Researcher: The target is an archaeal HicB-like antitoxin: MGKPKHYLDIVIVKEKLSTGRPVFVAHCTSLGITSQGSTVEDATKNIKEAIDLYLEECPEKVEEVTSESPPTFSFVEV

The starting nanobody, numbered sequentially, is: QVQLQESGGGLVQAGESLRLSCAASGGTSSIKTMGWFRQAPGKEREFVASIFWDGGPTYAMDFVKGRFTISRDNSKNTLYLQMNSLKPEDTAVYYCAAGDRNFEFNFPRLYDYWGQGTQVTVSS

Folding the sequences together gives this model.
């Protein structure tokens, strides 16, 4: 029997460094973790590493903050 | 070997301000994040604020929001914490921390380098 998959939601936004260069910032609000990267892929990789390190230190959080299915996200135009 | 040295602590009255400094030396090119933690006697080390070293966004805990400002001077490899409107409950040893990864945590075990701390005492 394989291990169940666990999912956490992240939000990635484009911001700027103090130099004016673009940066992507990833937020995991469930754990209070933030990462950044020069691309969406880098920001995602960095926050995944941060989440993995957090959950290794606090394994009780896995069932508390994750789901077994990917969440659905939606947005509305205003 | 990154080495961190805090300074600027001391004894002040409630309502006054202090500015803490943390000078980084050694292999500082690897530093991606820096932050401030504090520890009052008998309590666990508590996150205060952090910054991405390349000028990305900063983060601070709600209990200091509006009173403390984190900043950096990369030309001097120095991190600052401007502490305004100090309260007796801000009394603690303040620690500077640095990490070589591009993420910020409120979790001290994920920072690789630590200073020795500087005492801040706020009397009423």
């Amino acid at each position: 029997m394989g291990k169940p998959k666990h999912y956490l939601d992240i939000v990635i936004v484009k911001e700027k460094l103090s130099t004016g260069r673009p940066v992507f910032v990833a937020h995991c609000t469930s754990l209070g973790i933030t990462s950044q990267g020069s691309t969406v892929e880098d920001a995602t990789k960095n926050i995944k590493e941060a989440i993995d390190l957090y959950l290794e230190e606090c394994p009780e959080k896995v069932e508390e903050v994750t789901s077994e299915s990917p969440p659905t996200f939606s947005f509305v135009e205003v | 070997q990154v080495q961190l040295q805090e300074s600027g602590g001391g004894l002040v009255q409630a309502g006054e301000s202090l500015r803490l400094s943390c000078a980084a030396s050694g292999g500082t090119s690897s530093i991606k994040t820096m932050g401030w933690f504090r520890q009052a006697p008998g309590k666990e080390r508590e996150f205060v604020a952090s910054i991405f070293w390349d000028g990305g966004p900063t983060y601070a805990m709600d209990f200091v929001k509006g009173r403390f400002t984190i900043s950096r001077d990369n030309s001097k490899n120095t991190l600052y914490l401007q502490m305004n409107s100090l309260k007796p409950e801000d009394t603690a040893v303040y620690y500077c921390a640095a990490g070589d990864r591009n993420f910020e945590f409120n979790f001290p075990r994920l920072y690789d380098y630590w200073g020795q701390g500087t005492q801040v005492t706020v009397s009423s």

Modeller: Every structure and binding effect here is computed, not measured.

Researcher: Is binding gained or reduced with Phe52Val in the binder's CDR2 plus Leu110Glu in CDR3?

Modeller: Predicted binding is reduced. Both mutations remove hydrophobic surface, but neither parent nor variant docks convincingly, so contacts can't explain it.

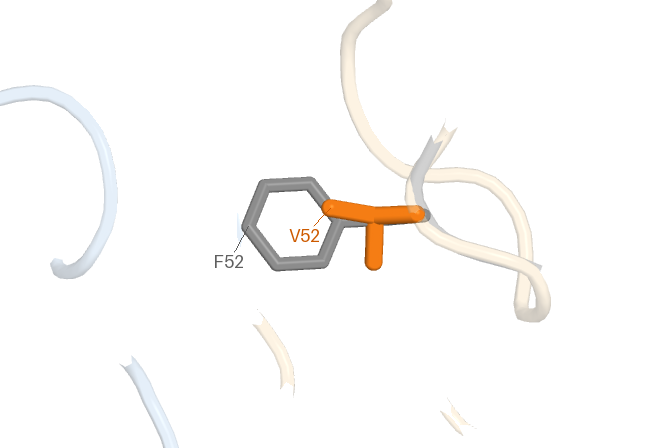
Phe52Val, with the parent overlaid on the new pose, old side chain gray and new orange; target residues, blue in close-ups, are too distant to draw. These views use one predicted model apiece and draw its polar contacts as dashes; the description keeps to bonds found in a majority of the models.

Researcher: Does Gly55Asp in CDR2 reduce affinity?

Modeller: No, predicted affinity seems steady. The added charge leaves the binder's placement uncertain, and the parent stays.

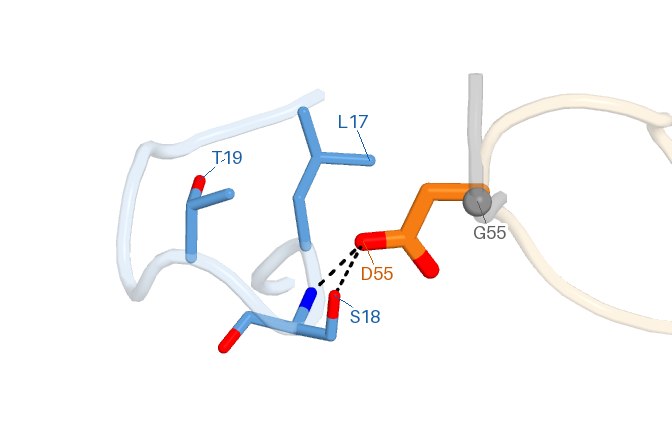
Gly55Asp with target Leu17, Ser18 and Thr19.

Researcher: How do Phe52His and, in CDR3, Asn102Thr affect the thermodynamic favourability of binding?

Modeller: It is predicted to go down. Both replacements for Phe52 accompany losses, hinting that its hydrophobic ring matters, but each has a companion mutation and no reliable pose.

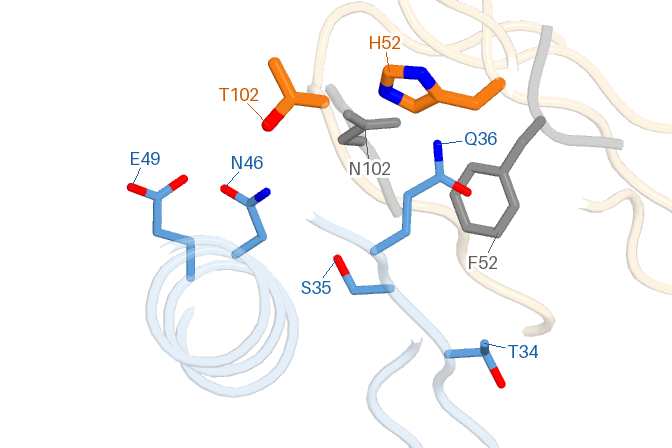
Phe52His and Asn102Thr with target Thr34, Ser35, Gln36 and Asn46.

Researcher: Would I regret ordering Gly56Glu in CDR2?

Modeller: Not really; expected binding is unchanged. This acidic substitution doesn't settle the pose either, so it isn't kept.

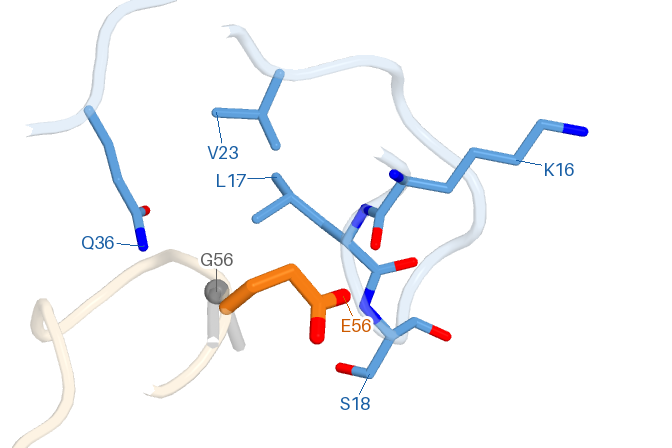
Gly56Glu with target Lys16, Leu17, Ser18 and Val23.

Researcher: I need a binder at least as good as the parent. Does Leu110Asp clear that bar?

Modeller: No, it falls short in the predictions. There are no dependable contacts to read, but with the earlier Leu110Glu pairing, it suggests this position disfavours acids.

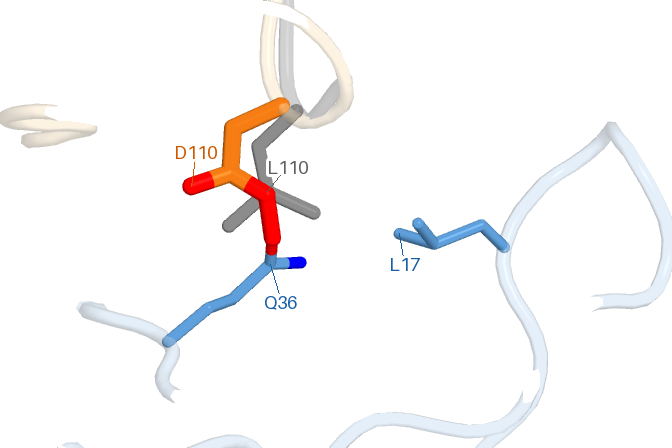
Leu110Asp, with the parent overlaid on the new pose, and target Leu17 and Gln36.

Researcher: Tell me plainly whether Phe103Val in CDR3 helps or harms.

Modeller: It helps predicted binding, and becomes the parent. A credible pose emerges, with Val103 against target Ser35, Asn46 and Ala50. Valine probably fits where strand meets helix more easily than a bulky ring does.

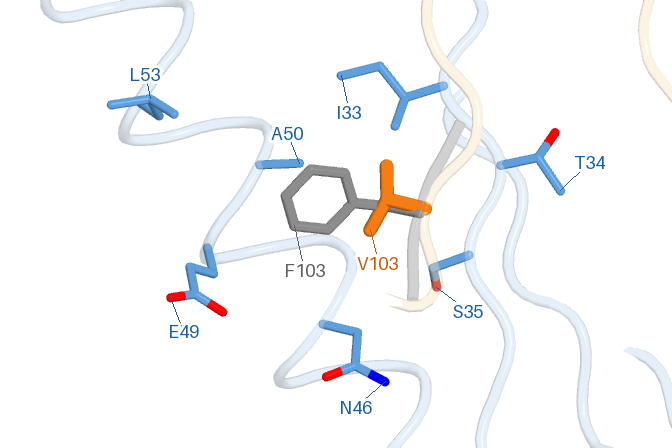
Phe103Val with target Ser35, Asn46 and Ala50.

Researcher: Is binding gained or reduced with Phe52Gly plus Phe105Pro in CDR3?

Modeller: Sharply reduced, by prediction, and the pose becomes unreliable again. In the parent, Phe52 lies across target Thr34, Ser35 and Gln36, while Phe105 meets target Leu31, Gly32, Ile33 and Tyr54. Removing both rings likely costs substantial packing, though their shares can't be separated.

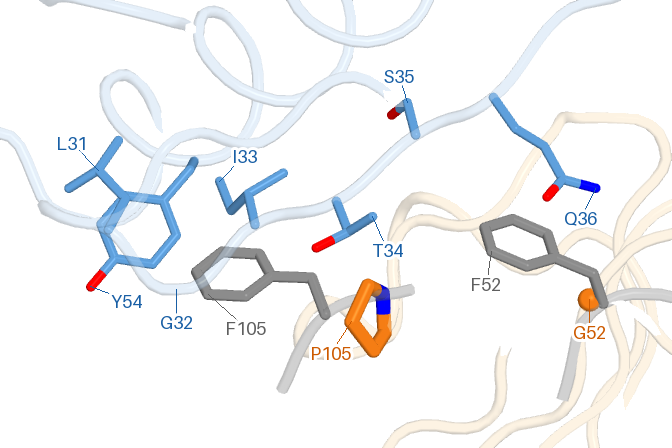
Phe52Gly and Phe105Pro with target Leu31 through Gln36 and Tyr54.

Researcher: Does Gly55Ala reduce affinity?

Modeller: No, modelled affinity holds steady. Gly55 hydrogen-bonds to the backbone of target Ser18, whereas alanine only grazes target Leu17 and Gln36. Binder Asp54 and Pro57 also lose some packing. The contacts don't explain why this costs so little, and the parent stays.

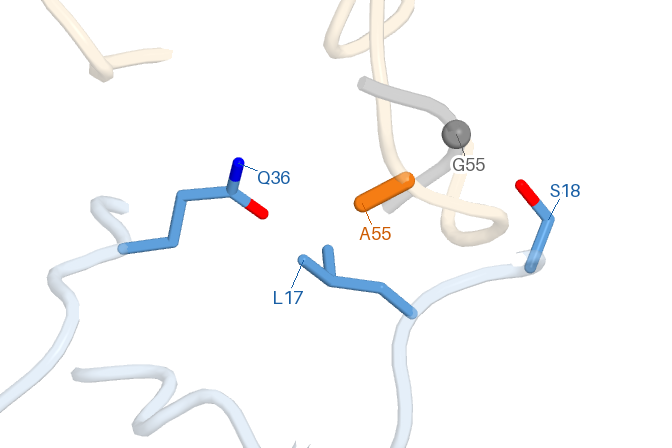
Gly55Ala with target Leu17, Ser18 and Gln36.

Researcher: How does Asp54Asn in CDR2 affect the favourability of binding?

Modeller: It is computed to be about unaffected. Asp54 rests against target Leu17 and hydrogen-bonds to Gln36; neutral asparagine just brushes Leu17 and Ser18. That charge and bond seem dispensable, but nothing is gained, so Asp54 remains.

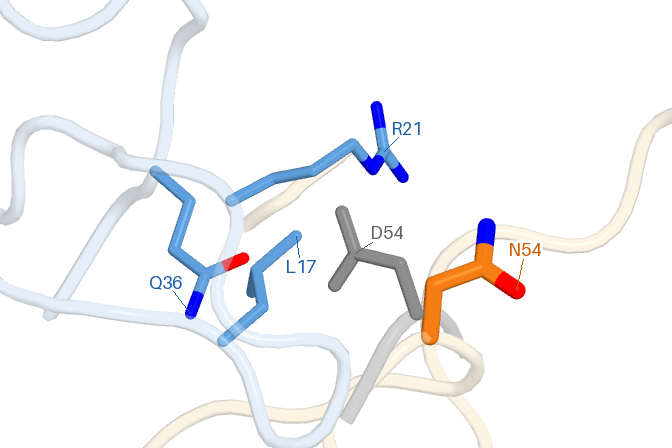
Asp54Asn with target Leu17, Arg21 and Gln36.

Researcher: Would I regret ordering Glu104Ile with Asn106Gln, both in CDR3?

Modeller: No, predicted binding improves, and both carry forward. Position 104 keeps its backbone hydrogen bond to target Thr34. Asn106 has no stable contact, but Gln106 sits against target Gly32 and bonds to its backbone. Binder Tyr59 gains target His27 and Thr34, and Pro57 gains Glu15, though some packing elsewhere goes. CDR3 seems to pair more fully with the target strand, which isoleucine's strand preference could assist, but neither mutation is tested alone.

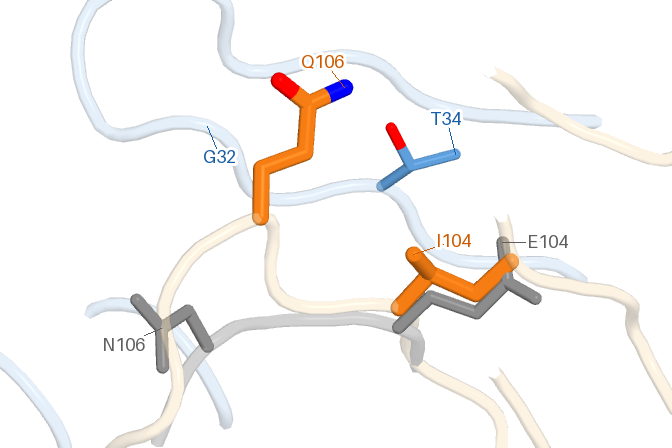
Glu104Ile and Asn106Gln with target Gly32 and Thr34.

Researcher: Does Val103Tyr at least match the parent?

Modeller: No, it is predicted to fall short. Valine touches target Ser35 and Ala50. Tyrosine keeps Ala50, reaches Asn46 and hydrogen-bonds to Glu49, but leaves Ser35, and binder Asn102 loses its backbone bond to target Gln36. With phenylalanine also inferior here, a ring is probably too bulky, even with an extra hydrogen bond.

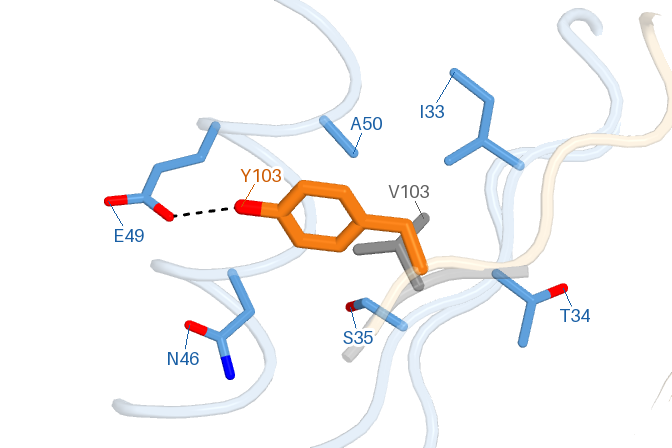
Val103Tyr with target Ser35, Asn46, Glu49 and Ala50.

Researcher: Plainly, does Phe107Asp in CDR3 help or harm?

Modeller: It helps, according to the predictions, and joins the parent. Phenylalanine lies against target Ile33 and Tyr54; aspartate gives up Ile33 but hydrogen-bonds to Tyr54 while staying against it. Binder Phe105 gains packing on that tyrosine, and Arg109 switches its salt bridge from target Glu57 to Glu60. A small polar partner for Tyr54 may leave Phe105 more room, outweighing losses at binder Asn102 and Val103.

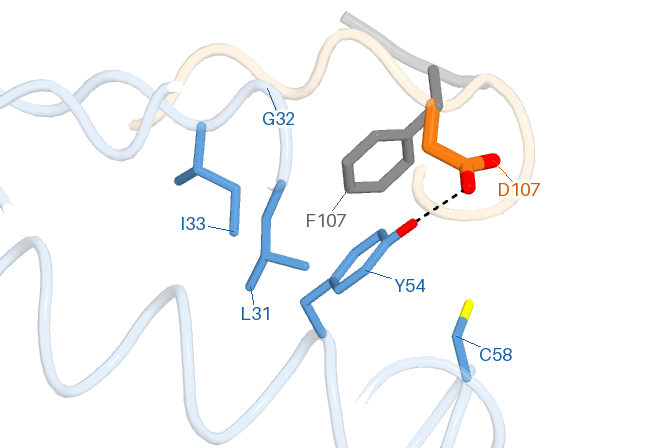
Phe107Asp with target Ile33, Tyr54 and Cys58.

Researcher: Is binding gained or reduced with Ile31Leu in CDR1 plus Leu110Phe?

Modeller: Neither; it's about unchanged in the model, so neither is kept. Binder position 31 has no lasting target contact either way. Phe110 covers target Leu53, Tyr54 and Glu57 just as leucine does, while binder Arg109 loses target Cys58 and its Glu60 salt bridge.

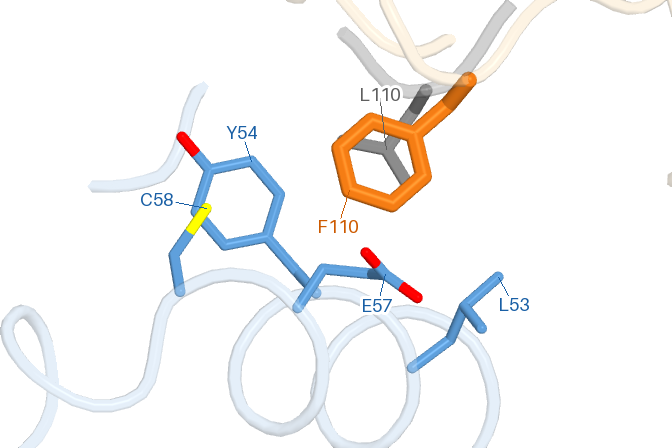
Leu110Phe with target Leu53, Tyr54, Glu57 and Cys58.

Researcher: Does Tyr59Phe in CDR2, together with Asp107Pro, reduce affinity?

Modeller: Yes, predicted affinity drops steeply, and the pose shifts. Position 59 moves from target His27 and Thr34 to Gly32, Ile33 and Tyr54. Pro107 touches target Leu53 and cannot supply aspartate's hydrogen bond to Tyr54. Binder Gly55 also loses its backbone pairing with target Ser18. The missing hydroxyl, the missing carboxylate or proline's rigidity could each be responsible.

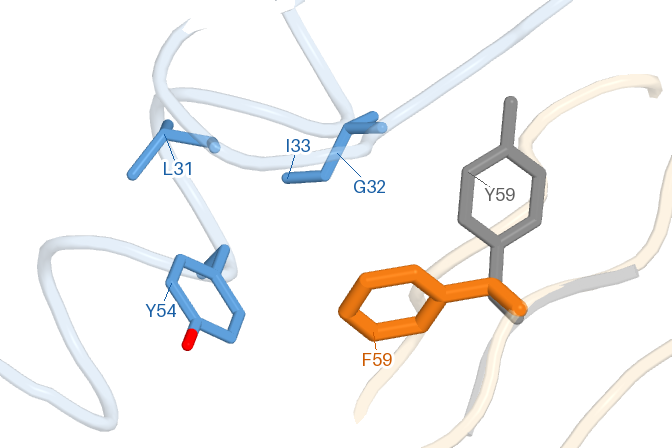
Tyr59Phe, with the parent overlaid on the new pose, and target Gly32, Ile33 and Tyr54.

Researcher: How does Leu110Phe alone affect the favourability of binding?

Modeller: It is essentially unaffected in the predictions, so leucine stays. The ring keeps target Leu53, Tyr54 and Glu57 and adds Cys58, but binder Arg109 again loses Cys58 and Glu60, perhaps cancelling any gain. Either hydrophobic residue seems to suit this helix face, where nearby Glu57 could repel an acid.

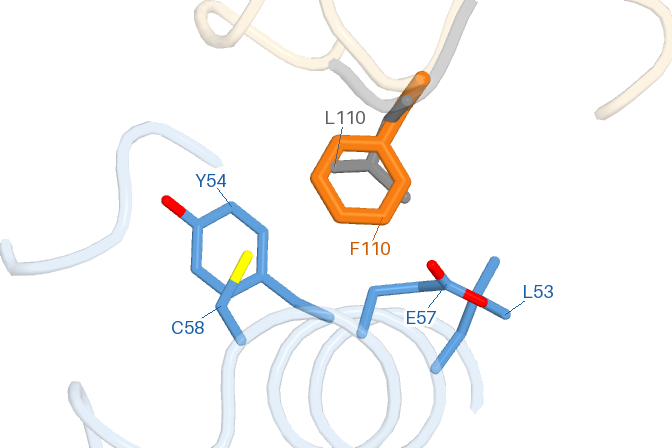
Leu110Phe with target Leu53, Tyr54, Glu57 and Cys58.

Researcher: Would I regret ordering Pro57Ile in CDR2 with Gly99Gln in CDR3?

Modeller: No, binding is expected to improve, and both are kept. Pro57 touches target Glu15, Val23 and Val25; isoleucine trades Val25 for Leu17, plausibly a better fit to this hydrophobic patch. The gain comes despite binder Asp54 losing its bond to target Gln36 and Leu110 leaving Leu53. Position 99 has no consistent target contact before or after, but could shape the loop, so the credit can't be assigned.

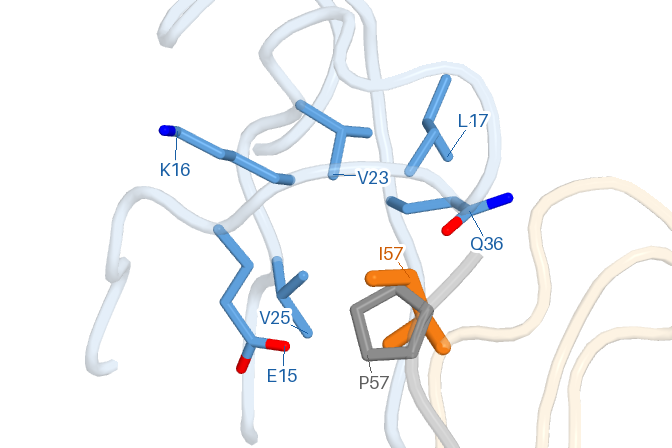
Pro57Ile with target Glu15, Leu17, Val23 and Val25.

Researcher: Does Phe105Thr with Gln106Pro at least match the parent?

Modeller: No, predicted binding falls far short. Phe105 spans target Ile33, Ala50, Leu53 and Tyr54, while threonine retains only Ile33. Proline, which has no backbone NH, loses Gln106's hydrogen bond and scarcely reaches target Gly32. Binder Gly55 also lets go of target Ser18. Lost packing and broken strand pairing probably both contribute.

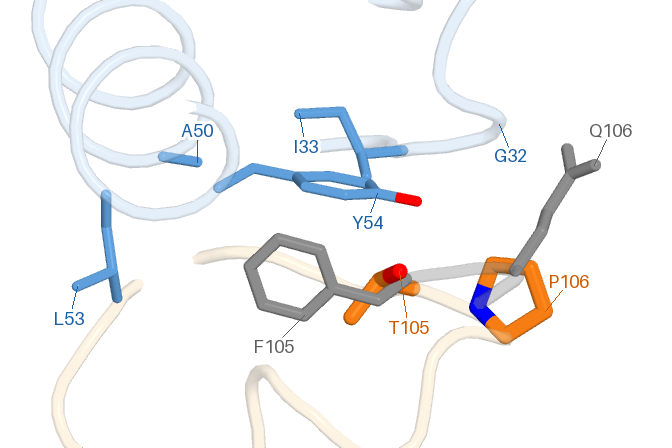
Phe105Thr and Gln106Pro with target Gly32, Ile33, Ala50, Leu53 and Tyr54.

Researcher: Which design comes out best?

Modeller: The one carrying Pro57Ile, Gly99Gln, Phe103Val, Glu104Ile, Asn106Gln and Phe107Asp. It is predicted to bind far better than the start, with a confidently modelled interface: QVQLQESGGGLVQAGESLRLSCAASGGTSSIKTMGWFRQAPGKEREFVASIFWDGGITYAMDFVKGRFTISRDNSKNTLYLQMNSLKPEDTAVYYCAAQDRNVIFQDPRLYDYWGQGTQVTVSS

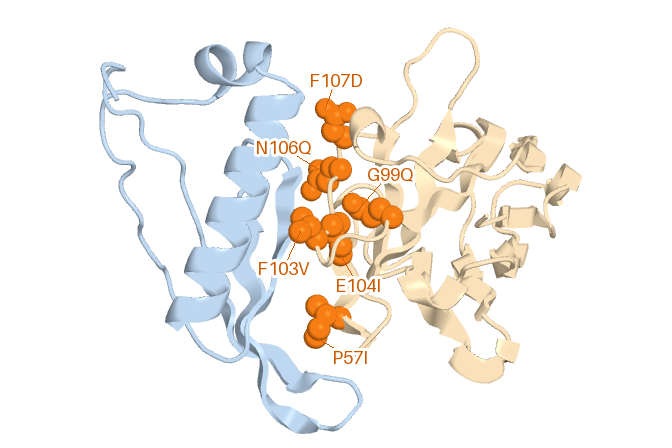
The final complex, with the target pale blue, the binder pale orange and side chains that differ from the start as orange spheres.

Researcher: What does this target want from a binder?

Modeller: The predictions favour a CDR3 that pairs with the target's strand, through the backbones of Ile104 and Gln106 to target Thr34 and Gly32. Around that, they favour a small hydrophobic residue at 103 against target Ala50, a large aromatic at 105 between target Ile33 and the helix, and aspartate at 107 bonding to target Tyr54. Leucine or phenylalanine serves at 110, beside Arg109's salt bridge to target Glu60.

In CDR2, the favoured design lays Phe52 over target Thr34 to Gln36, Ile57 against Leu17 and Val23, and Tyr59 against His27. Binder positions 54 and 55 tolerate the small changes tried.

The predictions argue against aromatic bulk at 103 and acids at 110. They also disfavour replacing Phe52 or Phe105 and putting proline at 105 to 107, though that evidence comes only from paired mutations.